# Editing a nanobody against a *Panicum hallii* protein

The target is a ubiquitin-like protease family profile domain-containing protein from *Panicum hallii*.

Target sequence: MEFSPKMVIAPVLIHWHWCMYVWDFGRNKIIVLDPMDMPLGEEYMATKHRHSVSIMRAAMQEAKQRYFPNTPANMETWGIEYLTVFEARQHYIRSVRHVLREIL

Starting nanobody, numbered sequentially along the chain: QVQLQESGGGLVQPGGSLRLSCAASGREFRTSEASWFRQAPGKEREFVATAMPGDGDTFYADSVQGRFTVSRDNAKNTVYLQMNSLKPEDTAVYYCAIVIPGRGGRRRAYWGQGTQVTVSS

Modelled complex:
Amino acid sequence: MEFSPKMVIAPVLIHWHWCMYVWDFGRNKIIVLDPMDMPLGEEYMATKHRHSVSIMRAAMQEAKQRYFPNTPANMETWGIEYLTVFEARQHYIRSVRHVLREIL
Amino acid sequence: QVQLQESGGGLVQPGGSLRLSCAASGREFRTSEASWFRQAPGKEREFVATAMPGDGDTFYADSVQGRFTVSRDNAKNTVYLQMNSLKPEDTAVYYCAIVIPGRGGRRRAYWGQGTQVTVSS
Repeated sequence: MEFSPKMVIAPVLIHWHWCMYVWDFGRNKIIVLDPMDMPLGEEYMATKHRHSVSIMRAAMQEAKQRYFPNTPANMETWGIEYLTVFEARQHYIRSVRHVLREIL
Repeated sequence: QVQLQESGGGLVQPGGSLRLSCAASGREFRTSEASWFRQAPGKEREFVATAMPGDGDTFYADSVQGRFTVSRDNAKNTVYLQMNSLKPEDTAVYYCAIVIPGRGGRRRAYWGQGTQVTVSS
């Protein structure tokens, strides 16, 4: 993982299956990838991931302050985007797919 | 493959209660996410509640928090939705959805046919 990156990727275990959380510094967004074969909607995803996103957002903000104190990023203001396999974007697919195959 | 059979819908007065059941066929229910969704006429399908596998966190849409309870019985391969303090806004077709592990780390969702709940004076 590069410490001066466009993205930071963390695998997250949610009740028996792996997901990926991506901090996209170019877009100031947290991307939640929950690999399903069809979308179940944003409210489902937001509700399922609410607690773990809250924990991981705070942890990454603390890590940013500790290791990159001069980088201006306030992750409390970052929006969240929820993606499934069908919704993954080109610039995320290569990195996320590789890690999911290794974990799964 | 999983087949789902919902039951328990019907007509009820405001303030009343109903209990929905969703019986799943197949051997992977224990490790599944079991969820309820609903769709009112002219509206998009919306999330209602989820029971996670294992010791099973439960999650609820804000609109039903405190009034609805989702539970599961792994021995009967069944998920339940206890609906209390029903309001006319709860009128919808209620769908059961089961999400089970699939190939390559992807999870597969299965849906029931739905059961009608009508809350009316």

All structures and binding effects described here are computed predictions, not measurements.

## D57Q and A109R

Is the D57Q/A109R variant a poorer binder than the starting design? Yes, it is predicted to be far poorer. In the starting binder, D57 in CDR2 rests against target H15, while A109 in CDR3 touches target M38 and hydrogen-bonds through its backbone to target D37. Arginine may crowd that spot, but the variant cannot be placed reliably, so neither edit can be singled out. The starting design remains the current lead.

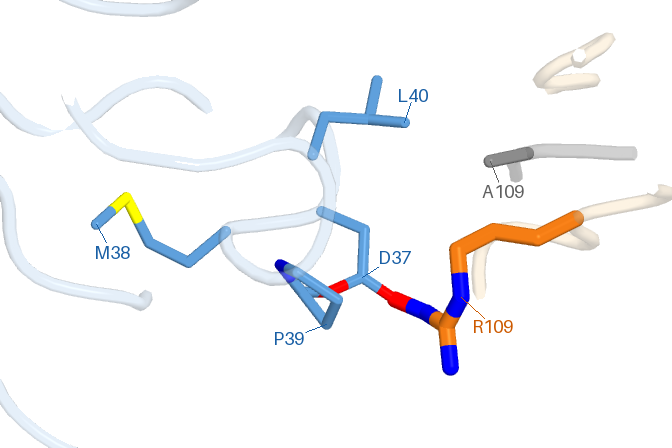
A109R beside target D37, M38, P39 and L40, with the old side chain gray, the new one orange and target residues blue. These views use one predicted model apiece and draw its polar contacts as dashes; the text counts only contacts that most of the models share.

## M52I and R107L

How would M52I with R107L change engagement with the target? The pair greatly weakens predicted engagement. Binder M52 in CDR2 contacts target H15. Binder R107 in CDR3 hydrogen-bonds to target H17 and pairs its backbone with those of target P35 and D37. Isoleucine adds a branch near the backbone and leucine gives up side-chain hydrogen bonding, but no dependable complex emerges to show which matters.

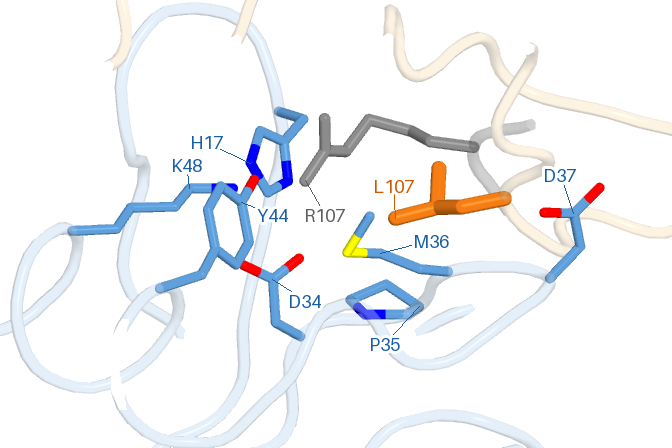
R107L, overlaid on the earlier pose, near target H17, P35, M36 and D37.

## M52K, G105V and R107E

How do M52K, G105V and R107E look for binding? Very poor: modelled binding deteriorates sharply. The edits put a charge beside target H15, enlarge a CDR3 glycine that grazes target P35, and reverse the charge facing target H17. Any of these could disturb the fit, and the new contacts are uncertain.

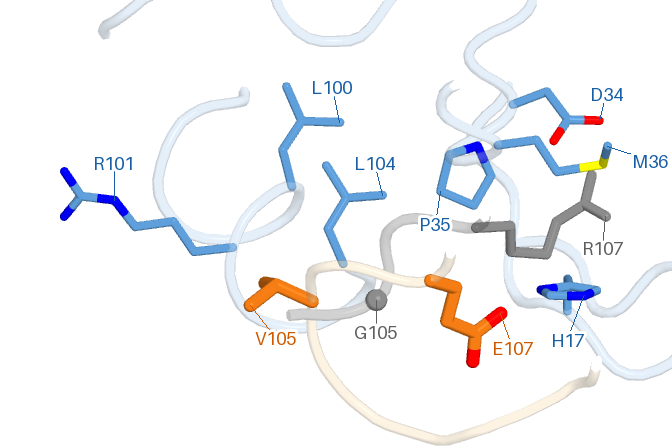
R107E and G105V with target H17, D34, P35 and M36.

## R106Y and R107S

Do R106Y and R107S weaken binding? Yes, the prediction is that they do. Binder R106 lies against target V85, whereas tyrosine finds no lasting partner. Binder S107 hydrogen-bonds to the backbone of target P35 but loses target H17. Neighbouring binder R108 and A109 also lose their bonds to target D37, suggesting a loosened CDR3 that new contacts elsewhere do not offset.

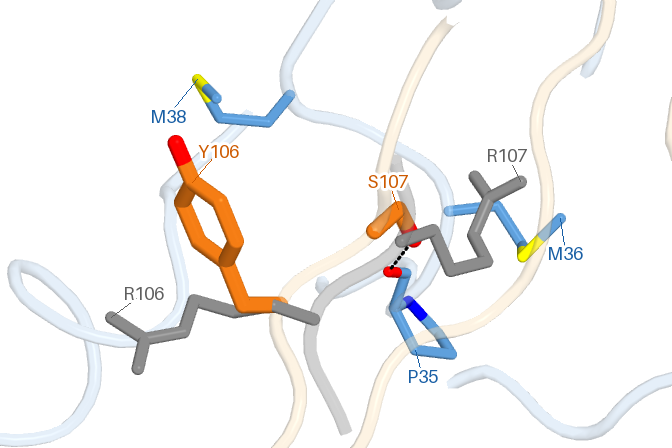
R107S and R106Y near target P35, M36 and M38, with the old binder overlaid on the new pose.

## E33N, P53W and F59W

What happens to binding with E33N, P53W and F59W? It is predicted to get weaker. In CDR1, E33 trades a hydrogen bond to target Y44 and a salt bridge to target K48 for asparagine's hydrogen bond to target D37. In CDR2, W53 loses proline's contact with target W16, while W59 keeps target T47 and K48 and adds H15 and Y44. The binder shifts and sheds CDR3 contacts, which may outweigh the larger ring's reach.

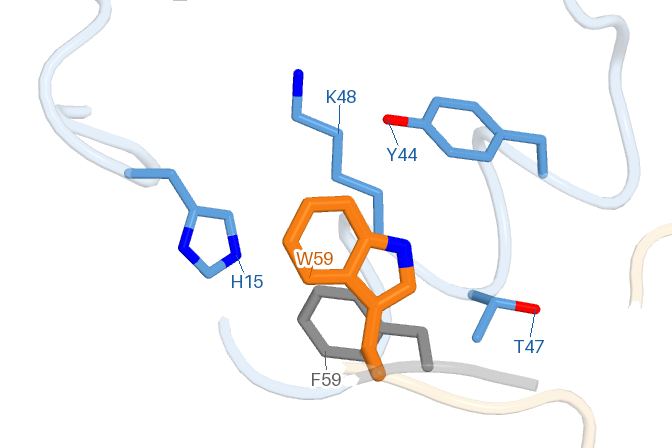
F59W among target H15, Y44, T47 and K48.

## V99I, P101L and R107L

Suppose V99I, P101L and R107L are introduced into CDR3: what happens to binding? It is expected to improve. Binder I99 keeps valine's contact with target M36, and L101 reaches target W16, where proline has no steady partner. Binder L107 retains the backbone bonds to target P35 and D37 and nestles against target W16, H17, P35 and M36. A positive charge near target K48 also disappears.

Covering this largely nonpolar patch plausibly outweighs losing the hydrogen bond to target H17 and binder E33's salt bridge. Since R107L fares badly alongside M52I, the credit belongs to the combination. This variant becomes the current lead.

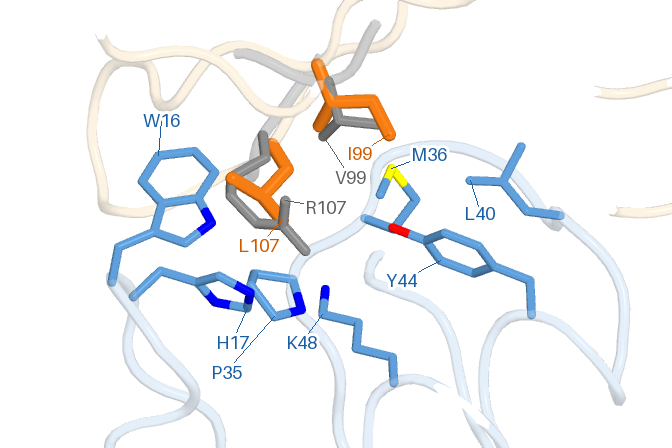
R107L and V99I with target W16, H17, P35 and M36.

## D57E and G102L

Is the D57E/G102L variant a poorer binder than the current lead? No, it is predicted to be roughly equivalent. Either acid at binder position 57 only brushes target H15, and neither glycine nor leucine at CDR3 position 102 holds a contact. These peripheral edits are not kept.

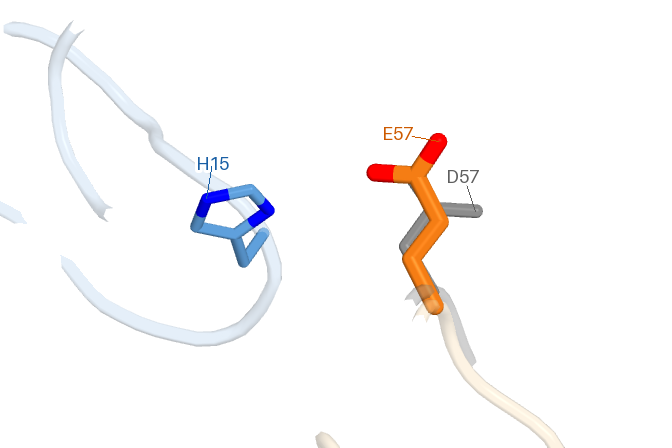
D57E beside target H15.

## D55G and A109P

How would D55G and A109P change engagement? They leave modelled engagement about the same. CDR2 position 55 has no stable target partner either way. Proline at binder position 109 keeps alanine's contact with target M38 and adds M36, without evident benefit. The current lead stands.

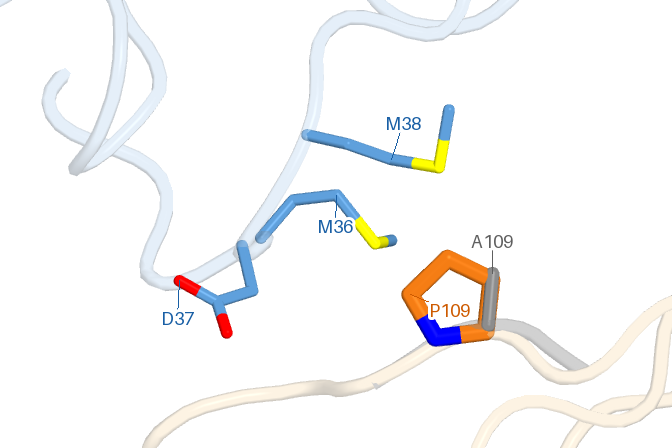
A109P with target M36, D37 and M38.

## R108F and A109Y

How do R108F and A109Y look for binding? Poor, with a steep predicted decline. Binder R108 forms a salt bridge with target D37, which phenylalanine cannot do, and tyrosine needs much more room than alanine beside target M38. Lost charge pairing and crowding are both plausible, though the variant has no trustworthy pose.

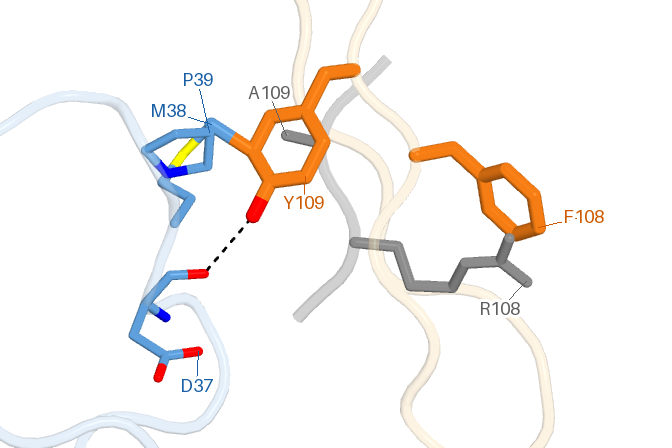
A109Y and R108F near target D37, M38 and P39.

## S35Y and L101F

Do S35Y and L101F weaken binding? Yes, severely, according to the prediction. Binder S35 in CDR1 lightly touches target Y44, and binder L101 leans on target W16. Rigid aromatic rings may not fit one or both spaces, but the binder's placement is too uncertain to tell.

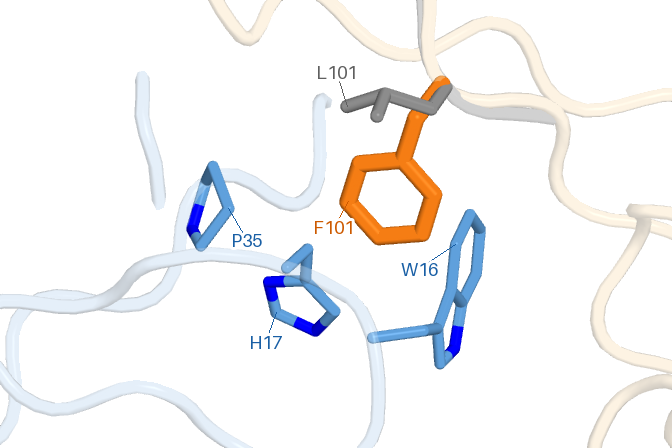
L101F, overlaid on the earlier pose, with target W16, H17 and P35.

## L101D and L107I

What happens if we go with L101D and L107I? Computed binding gets much weaker. Binder D101 contacts target H17 in place of W16. Binder I107 still meets target H17, P35 and M36, but loses W16 and the backbone bond to P35. Both edited residues thus leave the target's tryptophan, suggesting that nonpolar cover of its ring matters.

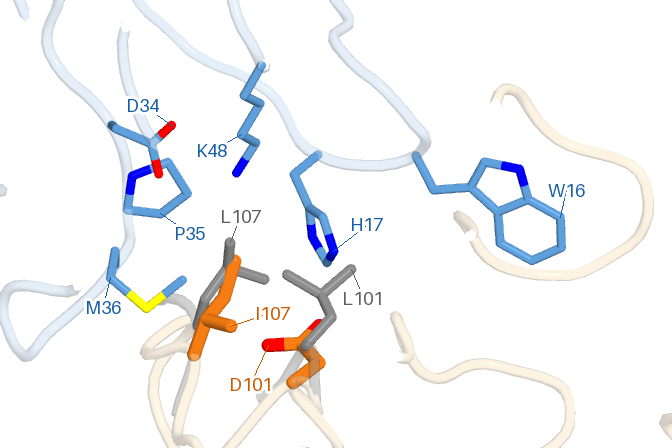
L107I and L101D with target W16, H17, P35 and M36.

## E28T, G102I and A109P

Suppose the binder takes E28T, G102I and A109P: what follows for binding? Little change is predicted. CDR1 position 28 has no persistent contact before or after, binder I102 just reaches target D37, and P109 again adds target M36. Binder R106 gains a salt bridge to target D37 as R108 stops resting against it, perhaps an even exchange. None of the edits carries forward.

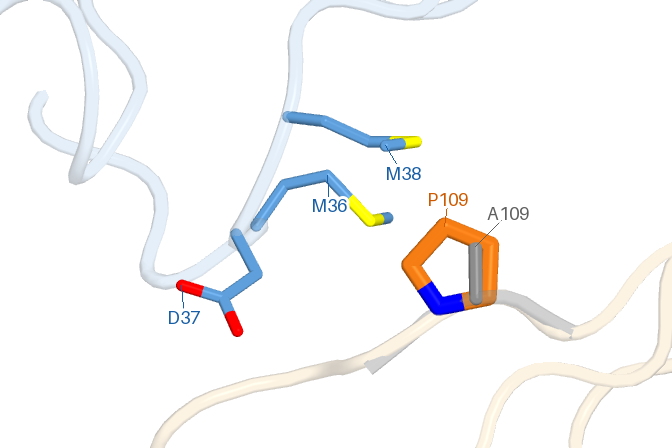
A109P beside target M36, D37 and M38.

## S35Y, F59M and L107F

Is the S35Y/F59M/L107F variant a poorer binder than the current lead? Yes, far poorer in the prediction. It removes the binder's ring against target H15 and T47, while adding rings beside target Y44 and in leucine's niche between target W16 and M36. Overfilling is a reasonable guess, with no settled structure to confirm it.

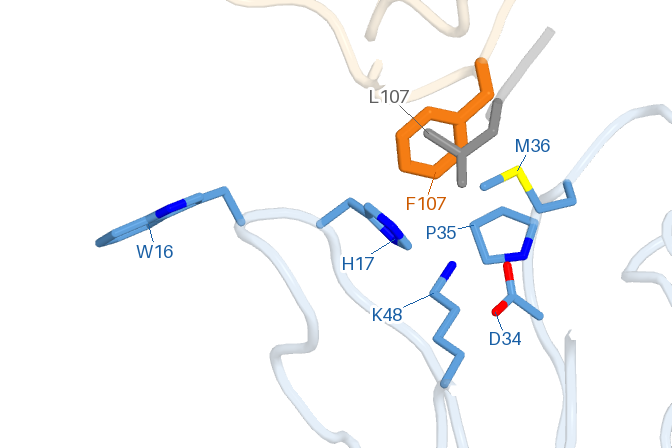
L107F among target W16, H17, P35 and M36.

## I99V, L107Q and A109R

How would I99V, L107Q and A109R change engagement? They are predicted to weaken it greatly. Binder V99 still touches target M36. Binder Q107 hydrogen-bonds to the backbone of target P35 and D37 but abandons W16 and H17, and binder R109 meets target P39 instead of M38. The whole binder shifts, suggesting that the new polar bonds do not replace the nonpolar fit.

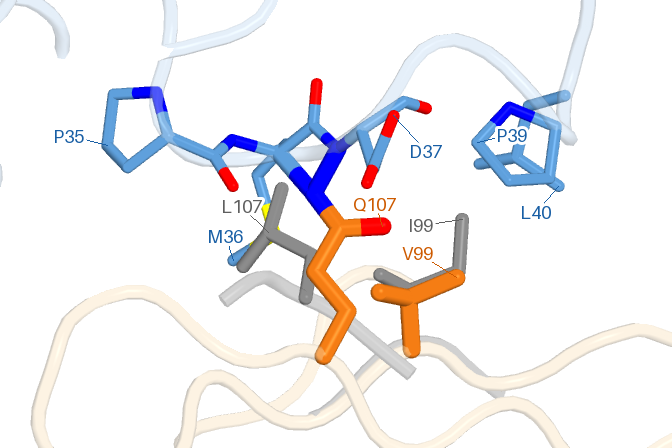
L107Q and I99V near target P35, M36 and D37, with the old binder overlaid on the new pose.

## S35Q and L107I

How do S35Q and L107I look for binding? Poor: predicted binding falls a long way, leaving no reliable arrangement. Glutamine lengthens the binder's small serine beside target Y44, and isoleucine moves leucine's branch nearer the backbone that pairs with target P35 and D37. Enlarging position 35 and using I107 each echo earlier losses, so either could contribute.

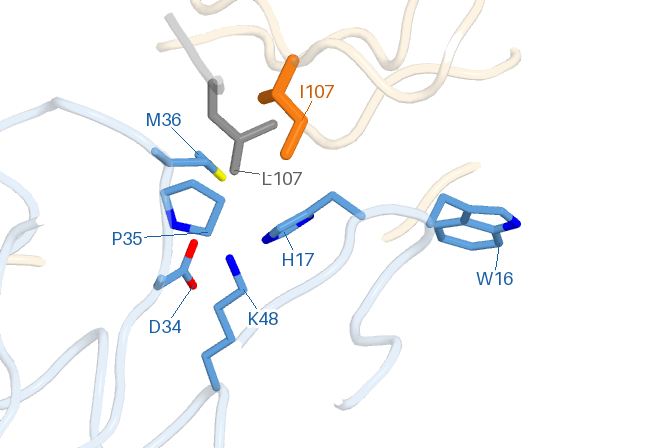
L107I with target W16, H17, P35 and M36.

## M52L and I100V

Do M52L and I100V weaken binding? No, they are predicted to strengthen it. Binder L52 lies against target H15 as methionine does, and V100 in CDR3 skims target W16 as isoleucine does. The unchanged contacts do not explain the gain, though the less flexible leucine might cost less to hold still. Both edits join the current lead.

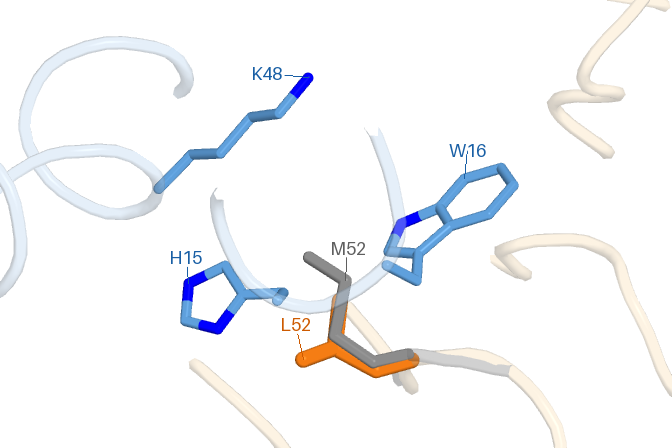
M52L with target H15, W16 and K48.

## R106E and R108D

What happens to binding with R106E and R108D? It is expected to become far weaker. Binder R106 lies at the fringe of target P35 and V85, and R108 rests on target D37. Making both acidic probably repels that aspartate, although no credible complex is available to inspect. The edits are dropped.

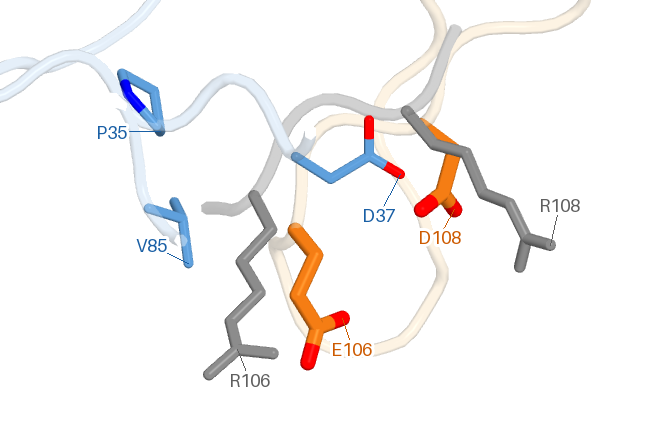
R106E and R108D, overlaid on the earlier pose, near target P35, D37 and V85.

## L52H and G105F

Suppose L52H and G105F are introduced: how does binding respond? It is predicted to weaken drastically. Histidine makes the binder's contact with target H15 more polar, and phenylalanine replaces a flexible glycine close to target P35. Either could spoil the fit, and the new geometry is unresolved. The current lead stays.

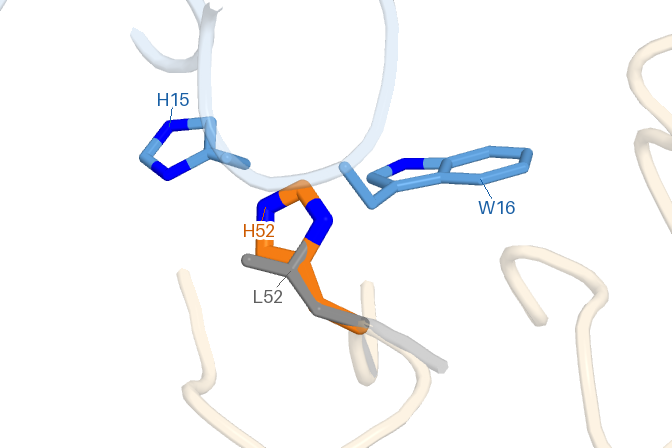
L52H, overlaid on the earlier pose, beside target H15 and W16.

## What this target wants from a binder

The best design carries M52L, V99I, I100V, P101L and R107L. It has a confidently modelled interface and is predicted to bind far better than the start.

Final sequence: QVQLQESGGGLVQPGGSLRLSCAASGREFRTSEASWFRQAPGKEREFVATALPGDGDTFYADSVQGRFTVSRDNAKNTVYLQMNSLKPEDTAVYYCAIIVLGRGGRLRAYWGQGTQVTVSS

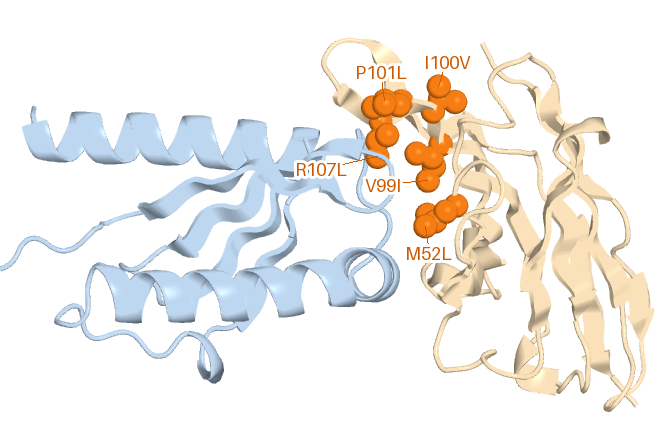
The final complex, with the target pale blue, the binder pale orange and side chains that differ from the start as orange spheres.

The predictions favor medium-sized aliphatic side chains on the binder: I99 against target M36, L101 against target W16, and L52 against target H15. Binder L107 spans target W16, H17, P35 and M36 while pairing with the target's backbone.

Around them, binder aromatics F37, F47, F59 and W111 cover target H15, M38, L40, Y44 and T47. Binder E33 hydrogen-bonds to target Y44, P53 meets target W16, and R108 keeps a positive charge by target D37. Binder positions 28, 55, 57 and 102 tolerate some change, and 109 accepts alanine or proline.

The predictions disfavor variants with larger residues at binder positions 35 or 105, arginine or tyrosine at 109, polar replacements at 52 or 107, aromatics at 101 or 107, or new acids in CDR3. Even isoleucine at 52 or 107 appears only in much poorer variants. Because every edit comes with others, these are inferences, but they favor a closely fitted nonpolar surface that preserves the backbone hydrogen bonds.